The target was an aminoglycoside phosphotransferase domain-containing protein from Aspergillus.

Target sequence: MKPWLTPQNRKDIDRRLGVLAQNIGQHVSDSFGTLEQVASGAGRRSWREAFVILFESILRDSEDVFVNLPYAEIRHQLSRLSPALEEITSPQLVVIDFGHPTQVLVDPESKKLSGVVDLGKTLWGDIYMAEMFEEPSSSMLDGFGQSRIVGSEMERIRQLLYVLLS

Starting nanobody, numbered sequentially: QVQLVESGGGLVQAGGSLRLSCAASGSISSIFRSGWYRQAPGKQRELVATIRFRGRIRYADSVKGRFTISRDNAKNTVYLQMNSLKPEDTAVYYCRHLGFQDRTLGQYWGQGTQVTVSS

Predicted structure:
Amino acid sequence: MKPWLTPQNRKDIDRRLGVLAQNIGQHVSDSFGTLEQVASGAGRRSWREAFVILFESILRDSEDVFVNLPYAEIRHQLSRLSPALEEITSPQLVVIDFGHPTQVLVDPESKKLSGVVDLGKTLWGDIYMAEMFEEPSSSMLDGFGQSRIVGSEMERIRQLLYVLLS
Amino acid sequence: QVQLVESGGGLVQAGGSLRLSCAASGSISSIFRSGWYRQAPGKQRELVATIRFRGRIRYADSVKGRFTISRDNAKNTVYLQMNSLKPEDTAVYYCRHLGFQDRTLGQYWGQGTQVTVSS
Repeated sequence: MKPWLTPQNRKDIDRRLGVLAQNIGQHVSDSFGTLEQVASGAGRRSWREAFVILFESILRDSEDVFVNLPYAEIRHQLSRLSPALEEITSPQLVVIDFGHPTQVLVDPESKKLSGVVDLGKTLWGDIYMAEMFEEPSSSMLDGFGQSRIVGSEMERIRQLLYVLLS
Repeated sequence: QVQLVESGGGLVQAGGSLRLSCAASGSISSIFRSGWYRQAPGKQRELVATIRFRGRIRYADSVKGRFTISRDNAKNTVYLQMNSLKPEDTAVYYCRHLGFQDRTLGQYWGQGTQVTVSS
């Protein structure tokens, strides 16, 4: 975030990012998966299945380059916790790292959000998978338009899985 | 049992610096995310900083440019360098790890360390 921004400017930018995230989430698809998977007809009807496929792909990539992780324990946790993903039934458009400071353009004259670049990892899945929902600012939640309800146990489990993925 | 032990808190004048450490006192083996949170009297806990396994760092806007999170994976220790401290930084600071103890994945909290910034 630019150091010349006031706290109020930063709150306004966060609110606008929340509005954009809500608008992105209004887009839905018929199936879950990466944009390519869904476009090619390889999407899954279950978020649990699509997420497990994605997660396993990332784990295998890490193993192939010898990243030191407890892979057996991670796979065990994925298997044990993934039933919580079954509550997600609507494939919504998600930009996982949406709103990261490296993506945010600010007009120096107006001090307002002027755009978002590098829409990196995008998929059809759980809208709360986006990083903004890990400890989001109140201004961002205000712009998003839905109060984050004190999470159910299943939402807490899903958030744990999403952190492990990244 | 894993216990996270914060250290480095104390009383400091505005403009001063402190360095917080959080060491695991147990067999926590892999840490996927570490973070610092703080809670001032009468306020809700707020995020201060996080660092993820692959190095992605987040800061609360109120501390950007003044605080730096870092970690030492060999020691399972996370640090918070706090510079240019202000009275509004006064709070109990808690560390949090997401990681494994033996084969159990969990989120672990420290008991907190008091930071008091006087004017």

All structures and outcomes described here are computed predictions, and none was measured experimentally.

The first variant made the edits R58K/L105A in the starting nanobody, the initial template. R58 in CDR2 had hydrogen-bonded to the backbone of target E134, and L105 in CDR3 had rested against target Q77, L160 and L164. The predicted result was that binding deteriorated. K58 made no lasting contact and A105 reached only L160, so shortening both side chains probably left the interface less filled. The template was unchanged.

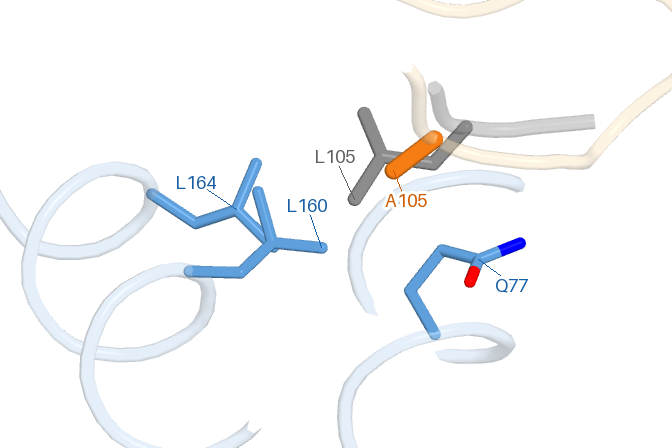
L105A beside target Q77, L160 and L164, with the old side chain in gray, the new one in orange and target residues in blue. The close-ups each come from a single predicted structure, whose polar contacts are dashed; the text counts only contacts that most of the models share.

Next came S30A/R52K. S30 in CDR1 had lain against target P70, while R52 in CDR2 had formed a salt bridge with target E134 and a hydrogen bond to S166. Once these edits were made, the modelled interaction was strengthened. A30 stayed on P70, and K52 bridged target E131 and E134. A methyl group may suit the proline ring, and lysine may fit well between the helical glutamates. This variant became the template.

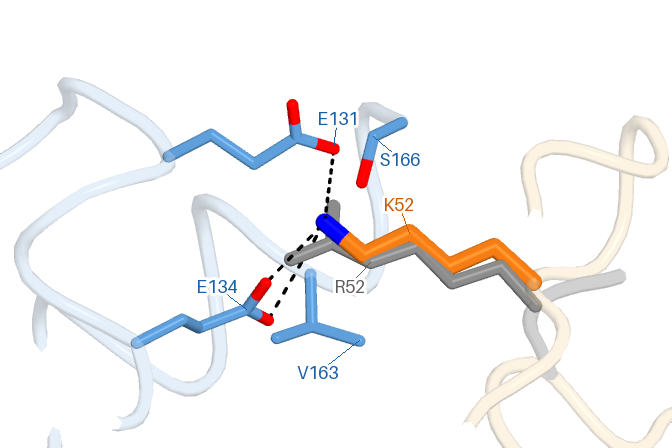
R52K with target E131, E134, V163 and S166.

In R33L/F100W, the CDR1 arginine had paired with target E134 and touched V163, and the CDR3 phenylalanine had contacted target E73, I74 and Q77. Put simply, this binder was predicted to hold the target far less tightly. It could not be placed reliably, leaving no contacts to interpret. Tryptophan may have crowded the helix, and leucine offered nothing to the nearby acidic groups. Neither edit was kept.

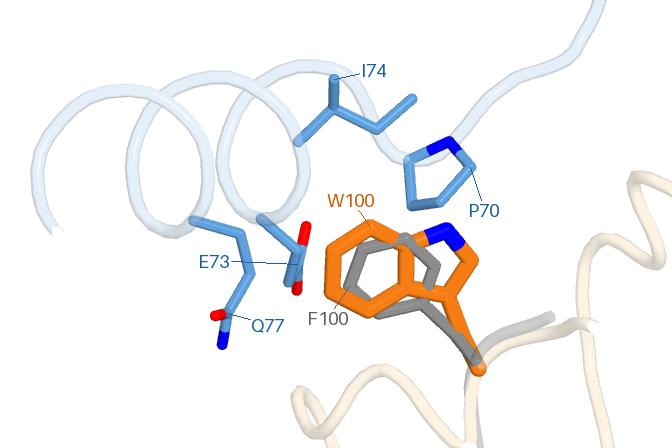
F100W with target P70, E73, I74 and Q77.

F32L/R54Y replaced F32 in CDR1, which had sat against target L69, I74 and L164, and R54 in CDR2, which had hydrogen-bonded to the backbone of target L165. Predicted binding deteriorated sharply. L32 lost L69, whereas Y54 kept the backbone bond and added contacts with target S166. Elsewhere, binder K52 lost target E134 and binder F53 lost target V67. Poorer hydrophobic filling and a disturbed CDR2 may both have contributed, and the variant was discarded.

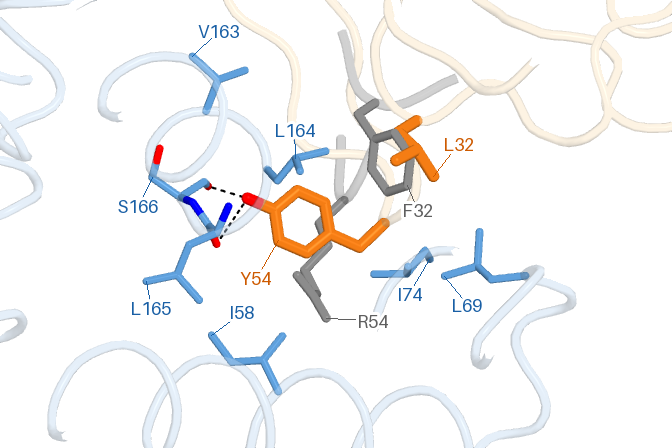
F32L/R54Y with target I58, L69, I74 and V163 through S166.

F53L/R54L altered adjacent CDR2 residues. F53 had covered target loop residues V67 and L69, and R54 had bonded to the L165 backbone. With these edits, the computed interaction was severely undermined. L53 retained only L69, while L54 contacted V67 and L69 and gave up the hydrogen bond. The leucines were apparently a poor substitute for an aromatic ring beside a hydrogen-bond donor. The template stood.

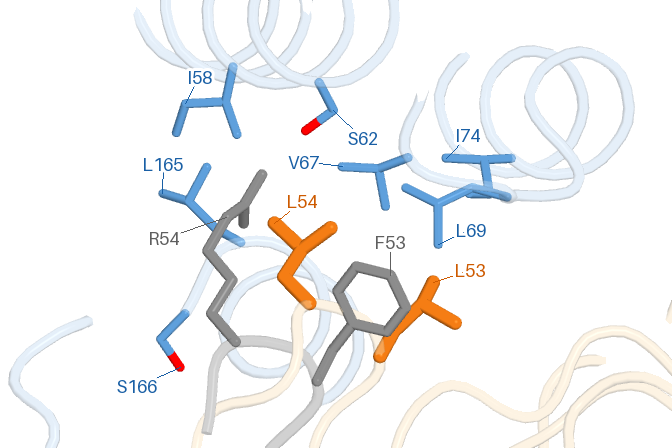
F53L/R54L with target I58, S62, V67, L69, L165 and S166.

The next variant was R58P/L98D. R58 had bonded to the backbone of target E134 and E135, and L98 in CDR3 had lain on target L160 and V163. This binder was expected to attach far more weakly, and no dependable binding mode emerged. Aspartate would bring a charge to a hydrophobic patch, and proline could distort the strand leaving CDR2. Either might explain the result, and both were dropped.

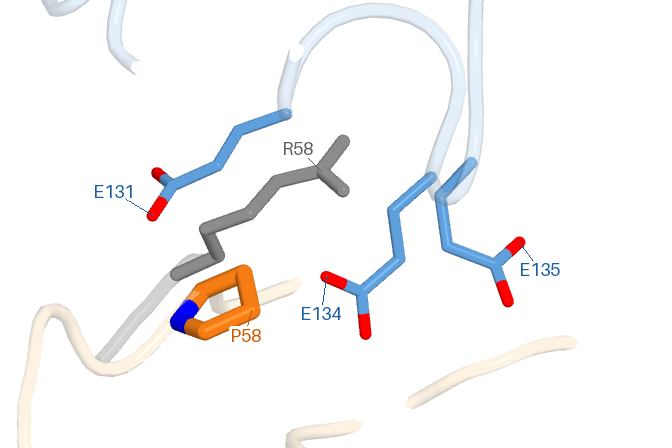
R58P with target E131, E134 and E135.

I57G/R58K changed a CDR2 isoleucine that had only grazed target H100, together with the arginine bonded to the target's E134 and E135 backbone. The prediction was a large loss of binding. G57 had no persistent contact and K58 merely brushed E134. Salt bridges from binder K52 to target E134 and from binder R56 to target E131 also disappeared, suggesting that glycine may have loosened CDR2. The template was retained.

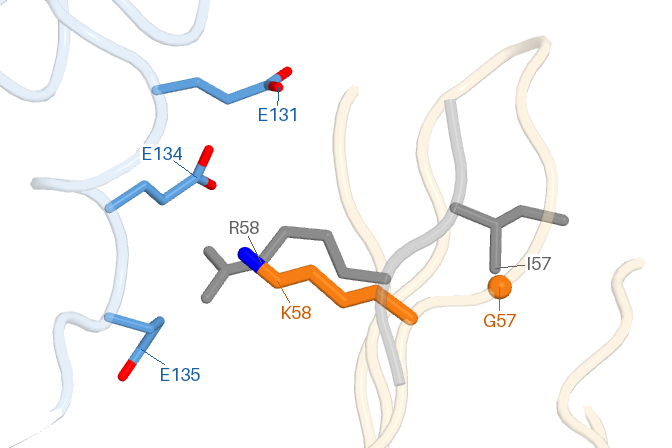
I57G/R58K with target E131, E134 and E135.

L98I/F100I edited CDR3, where L98 had contacted target L160 and V163 and F100 had contacted target E73, I74 and Q77. Once both isoleucines were in place, the predicted interaction was strengthened. I98 touched only V163, I100 kept E73 and I74, and binder K52 lost target E134. However, binder S29 reached target P70, and binder R33 and the L105 backbone gained hydrogen bonds to target S166 and Q77, respectively. Compact, branched side chains may have let the neighboring residues settle against the target. Both edits were carried forward.

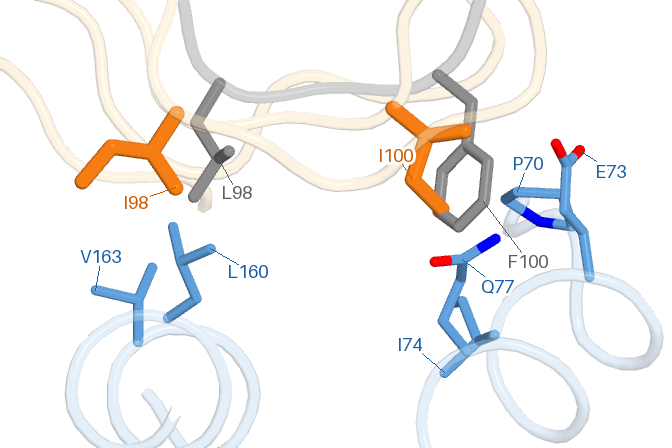
L98I/F100I with target P70, E73, I74, Q77, L160 and V163.

In K52E/I100Y, the lysine had formed a salt bridge with target E131, and the isoleucine had rested on target E73 and I74. In short, the binder was predicted to stick much less tightly. Its position on the target was unresolved. Glutamate would probably be repelled by E131 and E134, and tyrosine may have been too long or polar for its site. The edits were rejected.

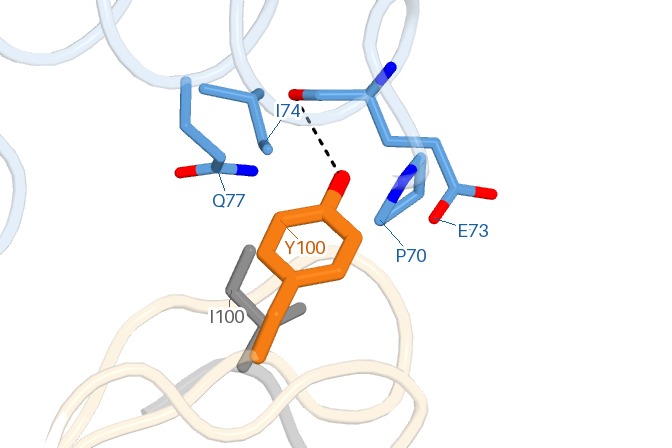
I100Y with target P70, E73, I74 and Q77.

R33Y/R56A replaced two arginines. R33 had paired with target E134 and contacted V163 and S166, while R56 in CDR2 had paired with target E131 and hydrogen-bonded to H100. Computed binding improved. Y33 lay against target V163 and E135 and hydrogen-bonded to the latter, whereas A56 made no stable contact. Binder K52 regained target E134 and touched S166, and binder I98 reached target L160. Tyrosine plausibly suited this boundary between hydrophobic and acidic surfaces, and removing nearby positive charges may have freed K52 to engage both glutamates. This variant became the template.

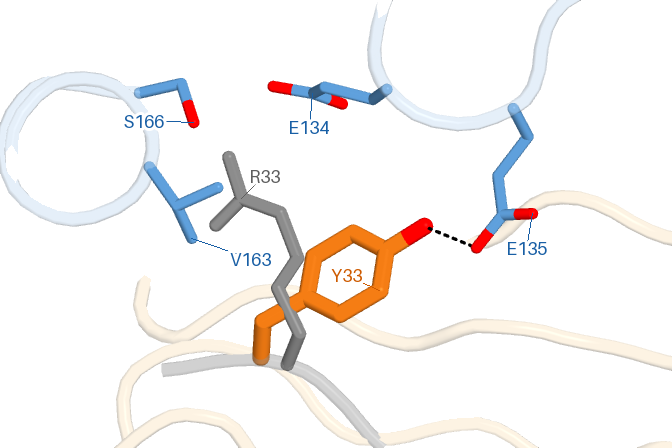
R33Y with target E134, E135, V163 and S166.

S29I/F32L followed in CDR1. S29 had touched target P70 and hydrogen-bonded to E73, and F32 had contacted target I74 and L164. After these edits, the modelled interaction was greatly weakened. I29 kept P70 but could not bond to E73. L32 kept the same partners, yet the binder shifted: its Y33 and Y37 lost their hydrogen bonds to target E135, and its K52 lost target E131. New polar contacts, including one from binder R45 to target E135, apparently did not compensate. Neither edit was adopted.

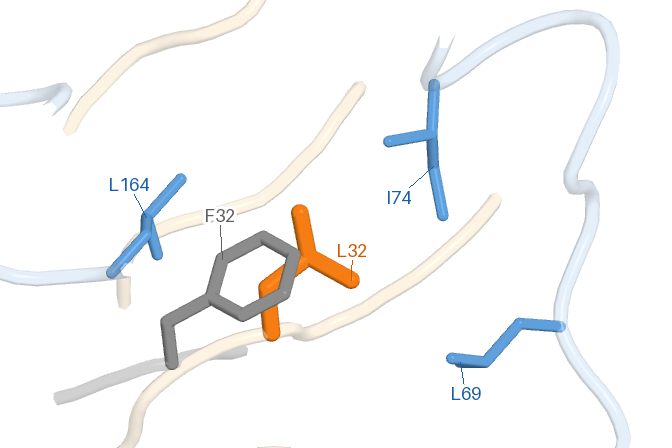
F32L with target L69, I74 and L164.

In R58N/T104N, R58 had contacted target E135 and bonded to its backbone, while T104 in CDR3 had only skimmed target Q77 and R80. The binder was predicted to hold the target about as tightly as before. N58 had no regular partner, and N104 remained at the margin. The R58 contacts therefore seemed dispensable in this template, which stayed in place.

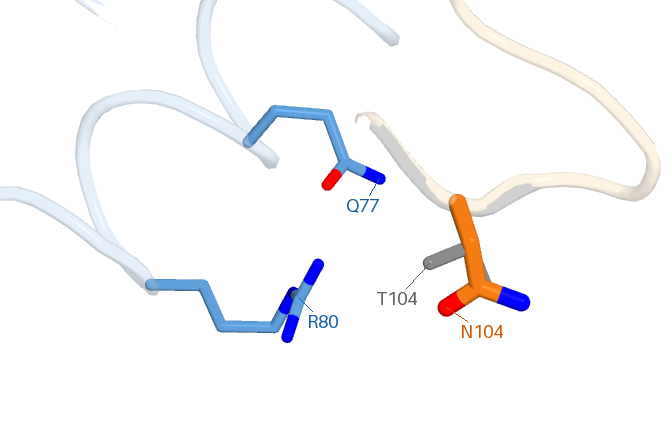
T104N with target Q77 and R80.

F32L/R103G changed the phenylalanine on target I74 and L164 and a CDR3 arginine whose backbone had bonded to target Q77. Predicted binding declined. G103 preserved that bond, and L32 even added target L69. However, binder Y33 switched its hydrogen bond from target E135 to E134, binder Y37 lost its bond to E135, and binder S29 left target P70. The recurring change around E135 suggested that leucine at position 32 seated the binder differently. The variant was set aside.

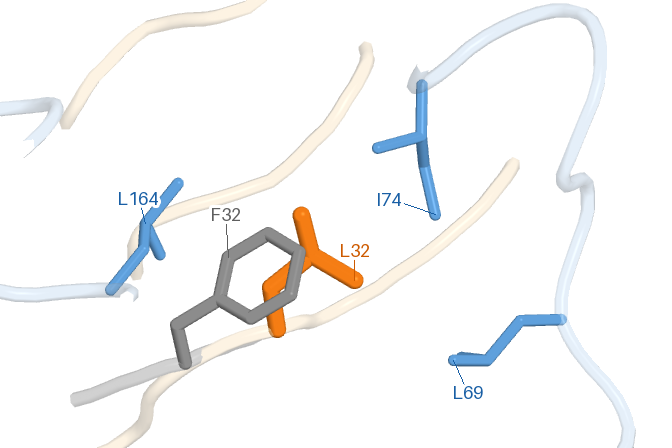
F32L with target L69, I74 and L164.

F32P/T104S replaced the same phenylalanine and the threonine at the edge of target Q77 and R80. With this pair, the computed interaction was strongly undermined. P32 contacted target V163 and L164 but not I74, S104 only grazed R80, and binder R58 lost its bond to the target's E135 backbone. Proline probably could not span the hydrophobic patch and may have reshaped CDR1. The template was unchanged.

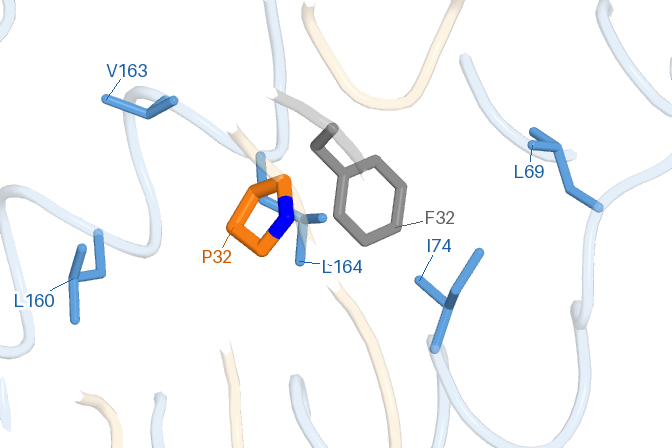
F32P with target L69, I74, L160, V163 and L164.

F32L/R54N again edited the residue on target I74 and L164, along with an arginine now in only light contact with target I58, S62 and S166. This binder was expected to stick less tightly. L32 kept its partners and N54 brushed I58 and S62, but the binder moved, and its Y33 and Y37 again lost their hydrogen bonds to target E135. The phenyl ring may help set the binder's orientation, although F32L was never tested alone. Both edits were discarded.

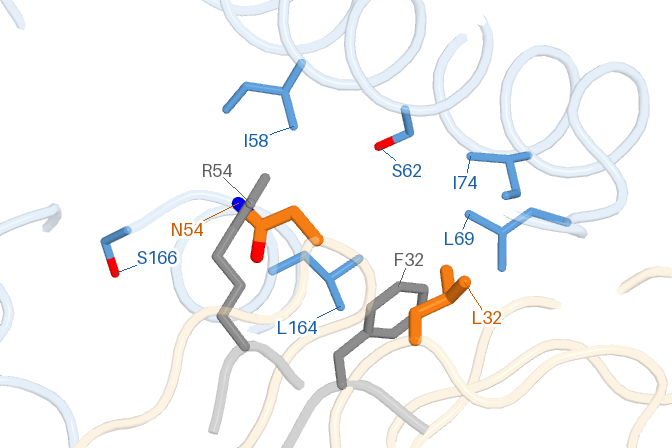
F32L/R54N with target I58, S62, L69, I74, L164 and S166.

I100Y/T104F placed aromatic residues in CDR3, where I100 had rested on target E73, I74 and Q77 and T104 had skimmed Q77 and R80. The predicted outcome was a steep drop in binding, with no trustworthy arrangement of the complex. Added bulk against this helix was a plausible cause, consistent with the earlier variants carrying tyrosine or tryptophan at position 100. The template was retained.

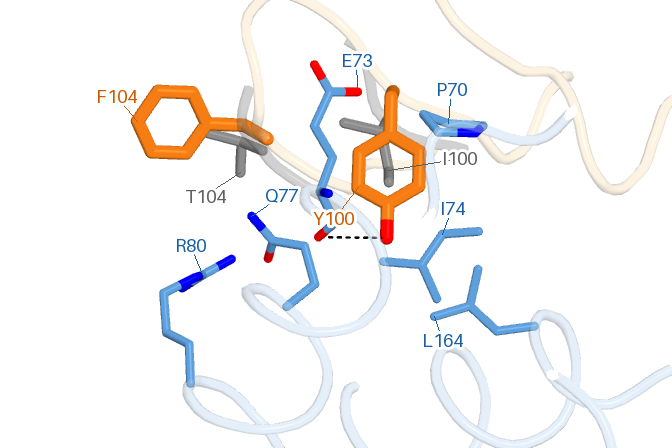
I100Y/T104F with target P70, E73, I74, Q77, R80 and L164.

The best design overall carried S30A/R33Y/R52K/R56A/L98I/F100I. It was predicted to bind far better than the starting nanobody, and its interface was modelled with confidence.

Final sequence: QVQLVESGGGLVQAGGSLRLSCAASGSISAIFYSGWYRQAPGKQRELVATIKFRGAIRYADSVKGRFTISRDNAKNTVYLQMNSLKPEDTAVYYCRHIGIQDRTLGQYWGQGTQVTVSS

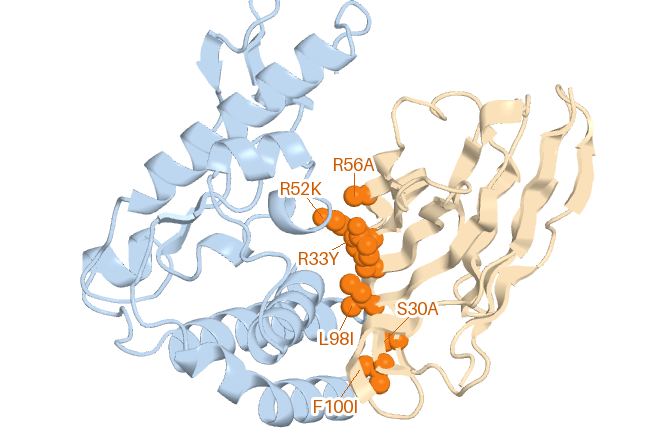
The final complex, with the target in pale blue, the binder in pale orange and side chains that differ from the start as orange spheres.

Because edits were always paired, preferences at single positions remained inferences. On the target's nonpolar surface, the predictions favored phenylalanine at binder position 32 against I74 and L164, and at 53 against V67 and L69. They favored isoleucine at 98 against L160 and V163, isoleucine at 100 against E73, I74 and Q77, and leucine at 105 against Q77, L81, L160 and L164. Near target P70, small residues suited binder positions 29 and 30, with S29 also bonding to target E73.

At the target's acidic patch, the predictions favored binder K52 between E131 and E134, with binder Y33, Y37 and R96 supplying hydrogen bonds and a salt bridge to E135. Binder D61 paired with target R10, though it was never varied, and the arginines at binder positions 56 and 58 appeared replaceable. The predictions argued against smaller side chains at binder positions 32, 53 and 105, tyrosine or tryptophan at 100, negative charge at 52 or 98, and glycine at 57 or proline at 58.